Engineer: The target is a CopG-domain DNA-binding protein from the Asgard archaea. The site is a mostly helical surface with adjoining loops, and the binder is a nanobody.

Target sequence: MYTIEMKTVTARLSKDMIKKLELLAEEEHIDRSELIRRVLDIGIQQFLLERALKAYRERRVSLWRAASMAEVPLRVMMSAAAEASIPIYYDEEDLESDLAFVKGQSSQ

Starting nanobody: QLQLVESGGGLVQAGGSMRLSCAASGSIIYSIMGWHRQAPGKQRELVAAIFDGTTVYDDSVKGRFTISRDNTKNTVYLQMNSLKVEDTAVYYCARKSDSPYGKIYWGQGTQVTVSS

Predicted structure:
């Protein structure tokens, strides 16, 4: 028997939000807990992307670090930056920094 | 599964030239591509890398080696000029993937031997 450890987290939700969750769960033919997990996964992904875009716009992180923060492939990060009208910037110092990370992995 | 296949290595006299190729089985557009080398008894070291038109080189090869790529053929090249005996090594193509966790894919390597 396979068991995944789950933890309970509680939050108070508005009446309107609860009604929407129940309606969506019924329409999708899944229980409310599964719907909540799916919605949270989507929301967390979007939150990470928005945080990464802000950091990149502010020049606090390189393109590759922004993609890592957002937990998306580089192509998705570049597309998101383009949609946000953020110019792509990548110089030799960025490449050297990203290569130092690669060297650390390759020496394993 | 992505594969990298190096070619172009061999025996060459000091002062000569050689061009290495690395064919990838998939797109390299969103990848850092690089050449590394490992001489007998030494650790593998970076020779050159390229991403989106930006290149870097180890100091020992600057002005002699040129990395380039052709995204339509998914191929990376290393043009090696003015070869020295100390350039003798197994040369490996490397690809840092598009994944946020950046797995590194290595080729099998191609031997370059520079004779005096």
């Amino acid at each position: 028997m396979y068991t995944i450890e789950m933890k309970t987290v509680t939050a108070r939700l508005s009446k309107d939000m609860i009604k929407k969750l129940e309606l969506l769960a019924e329409e999708e033919h899944i229980d409310r807990s599964e719907l909540i997990r799916r919605v949270l996964d989507i929301g967390i992904q979007q939150f990470l992307l928005e945080r990464a875009l802000k950091a990149y716009r502010e020049r606090r992180v390189s393109l590759w670090r922004a993609a890592s923060m957002a937990e998306v492939p580089l192509r998705v990060m570049m597309s998101a930056a383009a949609e946000a009208s953020i110019p792509i910037y990548y110089d030799e110092e960025d490449l050297e920094s990203d290569l130092a990370f690669v060297k650390g992995q390759s020496s394993q | 599964q992505l594969q990298l296949v190096e070619s172009g290595g061999g025996l060459v006299q000091a002062g000569g030239s050689m061009r290495l190729s690395c064919a990838a089985s998939g797109s390299i557009i969103y990848s850092i591509m690089g050449w590394h080398r490992q001489a007998p008894g030494k650790q593998r070291e970076l020779v050159a890398a390229i991403f989106d038109g930006t290149t870097v080189y180890d100091d020992s090869v600057k002005g002699r080696f040129t990395i380039s790529r052709d995204n339509t053929k998914n191929t990376v090249y290393l043009q090696m000029n003015s070869l020295k005996v100390e350039d003798t090594a197994v040369y490996y193509c490397a690809r840092k993937s598009d994944s946020p966790y950046g797995k590194i894919y290595w080729g099998q390597g191609t031997q370059v031997t520079v004779s005096s």

Analyst: All structures and binding effects here are computed, not measured. Numbering is sequential along each chain and follows no antibody scheme.

Engineer: What does Gly102Tyr in the nanobody's CDR3 do?

Analyst: Predicted binding is about unchanged. Glycine only grazes target Gln105, while tyrosine lies against target Trp64, Ser68 and Phe101 and hydrogen-bonds to Ser68. The contacts don't explain the lack of gain, and the starting design stays.

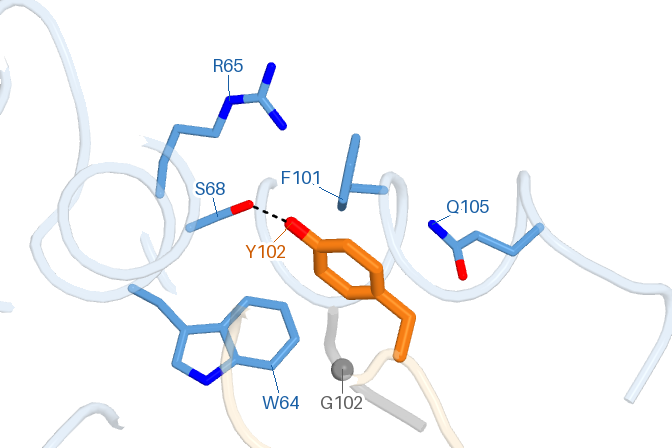
Gly102Tyr near target Trp64, Ser68 and Phe101, with the old side chain gray, the new one orange and target residues blue. Here and below, any dashes link polar atoms that lie close in one sampled model; only those that persist from model to model count as bonds in the text.

Engineer: And Thr55Met in CDR2 with Pro100Tyr in CDR3?

Analyst: The calculation has no real preference, so neither is kept. Position 55 remains at the fringe of target Glu92 and Leu95, and tyrosine covers the same target residues as proline, Glu71 and Val72.

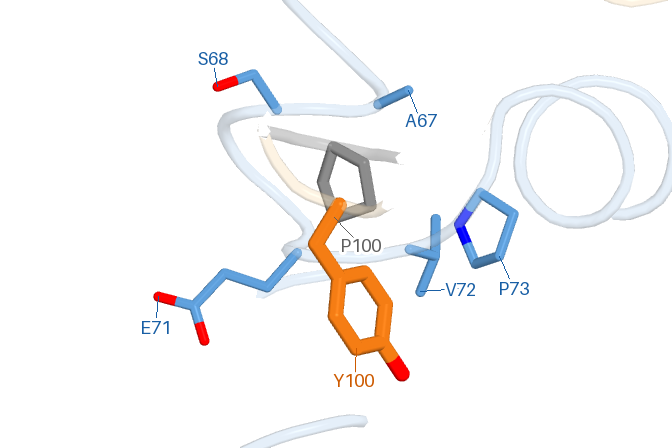
Pro100Tyr beside target Glu71, Val72 and Pro73.

Engineer: What about Thr54Val in CDR2 with Ser99Tyr in CDR3?

Analyst: This variant is predicted to improve binding and becomes the best design so far. Valine trades threonine's hydrogen bond to the target Tyr90 backbone for packing against that residue. Tyrosine reaches target Val72 and Pro73, where serine had no stable partner. Added nonpolar contact may outweigh binder Asp98 losing its backbone hydrogen bond to target Leu74 and its salt bridge to Arg75, but neither mutation can be credited alone.

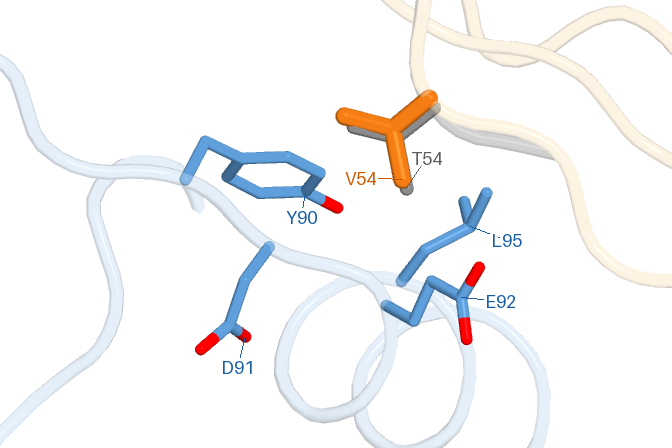
Thr54Val among target Tyr90, Asp91, Glu92 and Leu95.

Engineer: From there, Ser97Asp and Tyr99Phe in CDR3?

Analyst: They come out level and are left behind. Position 97 still just brushes target Trp64. Phenylalanine keeps tyrosine's contacts with target Val72 and Pro73, suggesting that the ring matters more than its hydroxyl.

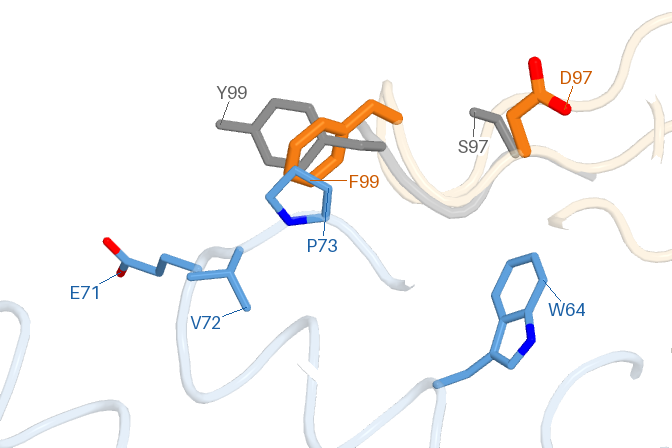
Ser97Asp and Tyr99Phe with target Trp64, Val72 and Pro73.

Engineer: How does Tyr30Val in CDR1 fare?

Analyst: It is disfavored by the calculation. Tyrosine rests against target Leu74, Arg75 and Met78, whereas valine makes only glancing contacts. It is probably too short to cover this patch, and Tyr30 stays.

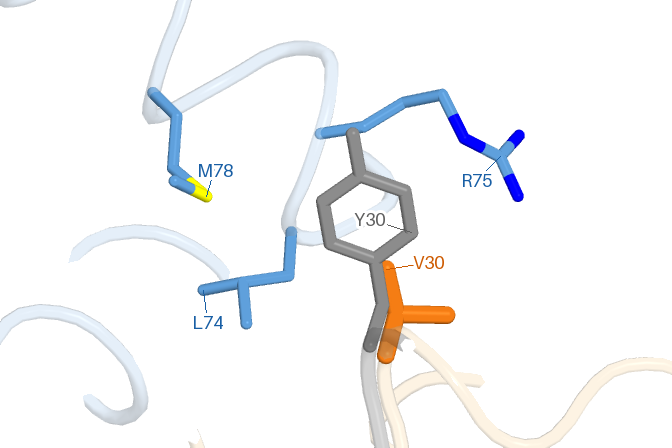
Tyr30Val facing target Leu74, Arg75 and Met78.

Engineer: What about Tyr101Phe with Gly102Trp in CDR3?

Analyst: The pair comes out ahead in the prediction, and both are carried forward. Binder residue 101 gives up its contacts with target Trp64, Ser68 and Phe101, while the new tryptophan takes them over and adds Gln105. Binder Tyr99 also gains a hydrogen bond to the target Glu71 backbone. A ring may fit this aromatic patch better from position 102, though the two effects aren't separated.

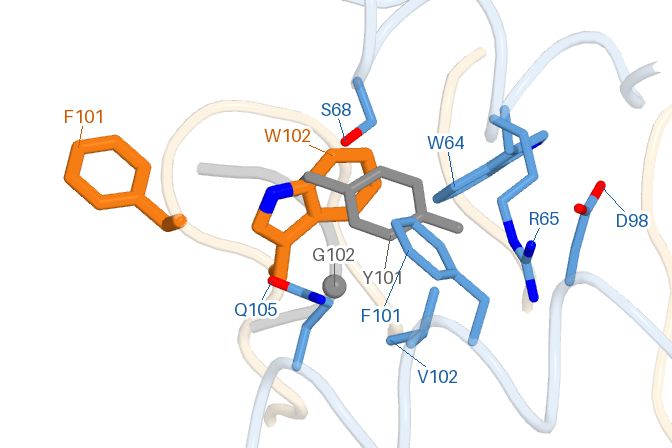
Tyr101Phe and Gly102Trp near target Trp64, Ser68, Phe101 and Gln105.

Engineer: And Phe51Val with Val54Arg in CDR2?

Analyst: That variant is far inferior by the score. Phe51 had contacted target Trp64, Leu74 and Tyr90, and Val54 target Tyr90, Asp91, Glu92 and Leu95. Removing a ring while adding a long, charged side chain could disrupt that packing, but no reliable binding arrangement emerges to show it.

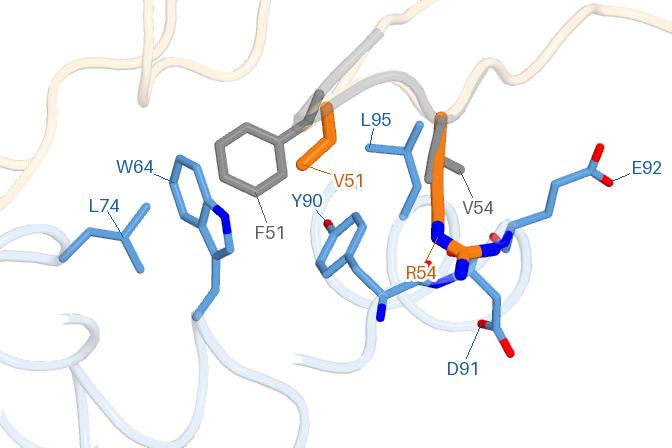
Phe51Val and Val54Arg overlaid on the earlier design's pose, near target Trp64, Leu74, Tyr90 and Leu95.

Engineer: What does Val56Arg do in the same loop?

Analyst: It is predicted to impair binding. Arginine forms salt bridges with target Glu92 and Glu96 but loses valine's packing against Leu95. Exposed charges already interact well with water, so pairing them may not repay the lost hydrophobic contact.

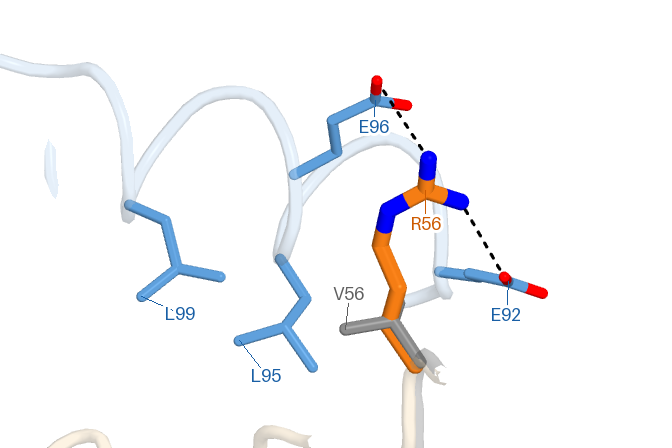
Val56Arg beside target Glu92, Leu95 and Glu96.

Engineer: How about Tyr30Gln in CDR1 with Trp102Tyr in CDR3?

Analyst: The prediction is essentially a tie, so the best design so far stands. Glutamine keeps target Arg75 but lets go of Leu74 and Met78. Tyr102 retains target Trp64, Phe101 and Gln105, losing Ser68. A tie could mean two neutral mutations or two opposing ones.

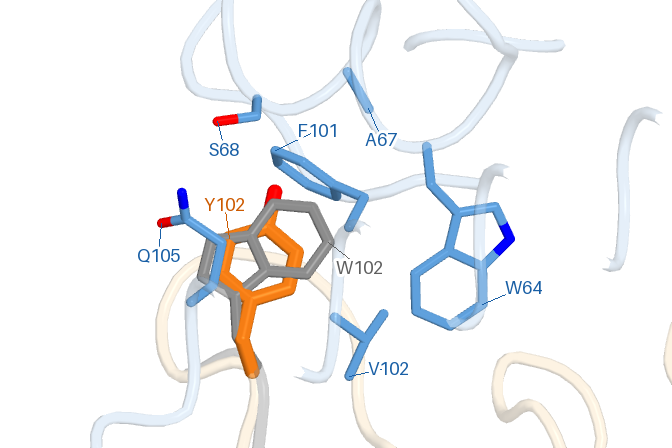
Trp102Tyr near target Trp64, Ser68, Phe101 and Gln105.

Engineer: And Ile32Leu in CDR1?

Analyst: It comes out behind in the prediction. Both isomers contact target Trp64, Leu95, Asp98 and Leu99, so their partners don't explain it. Binder Tyr30 does lose target Leu74, hinting that different branching shifts the loop.

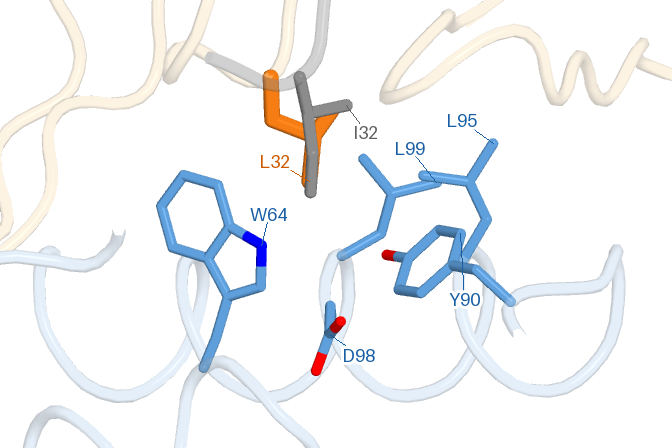
Ile32Leu among target Trp64, Leu95, Asp98 and Leu99.

Engineer: What of Val56Met in CDR2 with Trp102Met in CDR3?

Analyst: The calculation disfavors them. Met56 exchanges target Glu92 for Leu99, while Met102 keeps target Trp64, Ser68 and Phe101 but loses Gln105. Flexible methionines may cost more to hold in place, though either mutation could be responsible.

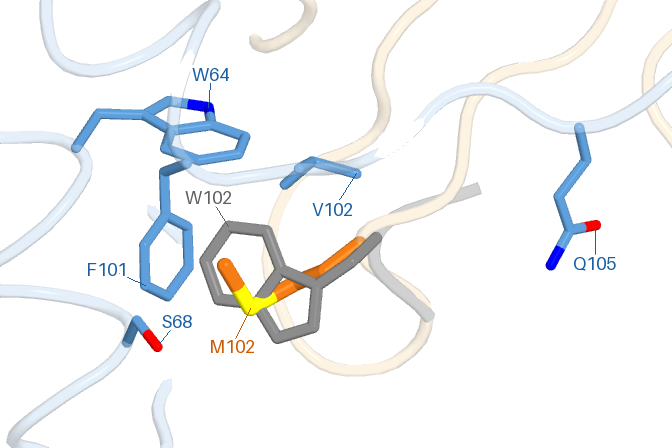
Trp102Met with target Trp64, Ser68, Phe101 and Gln105.

Engineer: What happens with Ile50Phe in CDR2?

Analyst: It is predicted to impair binding severely. Isoleucine hardly reaches target Leu95, and the variant cannot be placed on the target with confidence. The bulkier ring might disturb the nanobody's own packing, but the contacts leave the cause open.

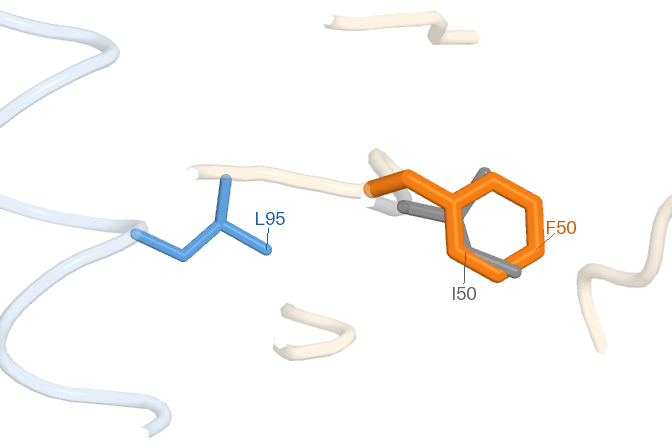
Ile50Phe overlaid on the earlier design's pose, near target Leu95.

Engineer: And Trp102Tyr in CDR3 by itself?

Analyst: It is superior by the score and is kept. Tyrosine holds target Trp64, Phe101 and Gln105 and exchanges Ser68 for Val102, perhaps a better nonpolar fit. This suggests that Tyr30Gln offset its benefit earlier. Since Gly102Tyr made no difference in the starting design, the ring's value seems to depend on the other mutations present.

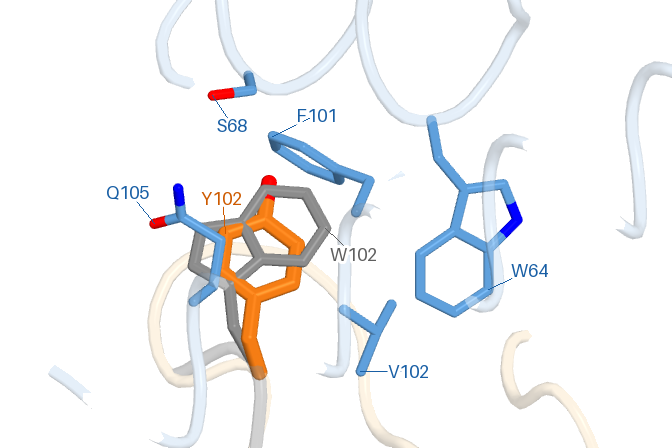
Trp102Tyr beside target Trp64, Phe101, Val102 and Gln105.

Engineer: What about Asp52Gly in CDR2 with Tyr102Asp in CDR3?

Analyst: The variant falls far behind in the prediction. Glycine loses only faint contacts with target Ile88 and Tyr90, while Asp102 abandons the tyrosine's whole patch and merely skims target Ser68. A short, charged group probably suits that surface poorly, although glycine may also loosen CDR2.

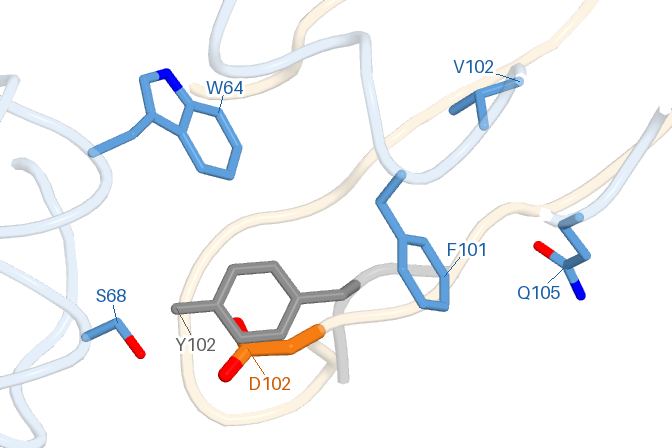
Tyr102Asp near target Trp64, Ser68, Phe101 and Val102.

Engineer: And Val56Leu in CDR2 with Ser97Asn in CDR3?

Analyst: Predicted binding holds steady, and neither is adopted. Leucine preserves valine's contacts with target Glu92, Leu95 and Glu96, consistent with their similar chemistry. Position 97 remains peripheral, lightly touching target Trp64 and now Val102.

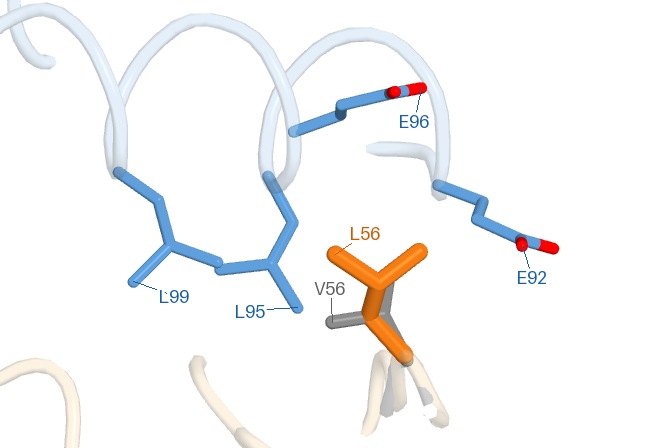
Val56Leu beside target Glu92, Leu95 and Glu96.

Engineer: How do Tyr30Trp in CDR1 and Asp98Tyr in CDR3 fare?

Analyst: They are strongly disfavored by the calculation, which yields no dependable complex. Tyr30 had covered target Leu74, Arg75 and Met78, while binder Asp98 lay against target Trp64 and Leu74 and hydrogen-bonded to the latter's backbone. Enlarging both may crowd their shared region.

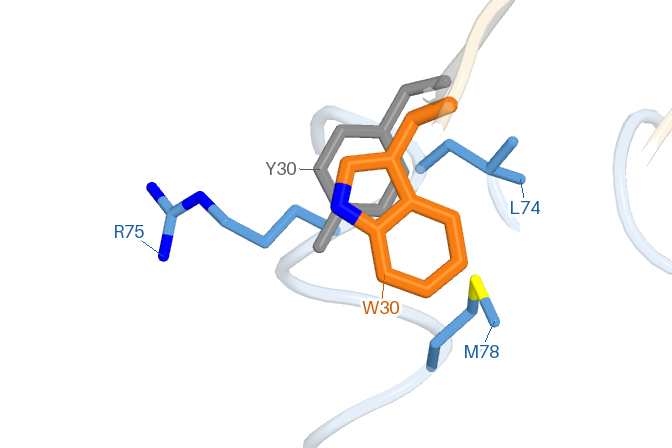
Tyr30Trp overlaid on the earlier design's pose, near target Leu74, Arg75 and Met78.

Engineer: Which design is best overall?

Analyst: The one carrying Thr54Val, Ser99Tyr, Tyr101Phe and Gly102Tyr. It is predicted to bind far better than the start, with a confidently modelled interface.

Final nanobody: QLQLVESGGGLVQAGGSMRLSCAASGSIIYSIMGWHRQAPGKQRELVAAIFDGVTVYDDSVKGRFTISRDNTKNTVYLQMNSLKVEDTAVYYCARKSDYPFYKIYWGQGTQVTVSS

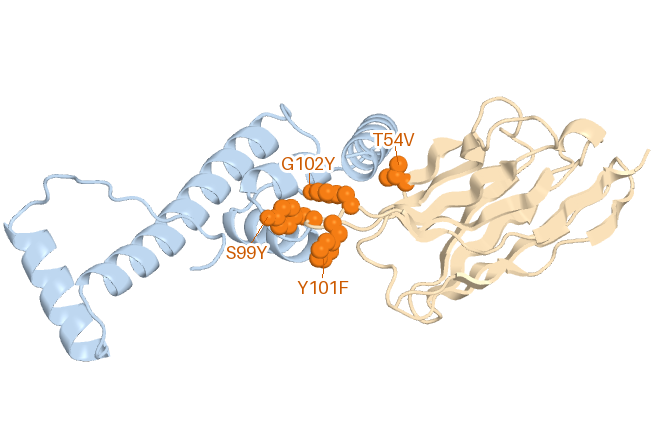
The final complex, with the target pale blue, the binder pale orange and side chains that differ from the start as orange spheres.

Engineer: So what does this target want from a binder?

Analyst: The predictions favor aromatic rings at binder Tyr30 against target Leu74, Arg75 and Met78; Phe51 against target Trp64, Leu74 and Tyr90; position 99 against target Val72 and Pro73; and Tyr102 against target Trp64, Phe101 and Val102. Around target Leu95, they favor branched hydrophobic side chains: binder Ile32, Val54, and valine or leucine at 56.

They argue against shortening binder Tyr30, swapping Ile32 for leucine, enlarging Ile50 to phenylalanine, or trading packing for salt bridges at 56. Less certainly, because the evidence comes from paired mutations, they disfavor charge at 54 or 102 and a bulky replacement for binder Asp98.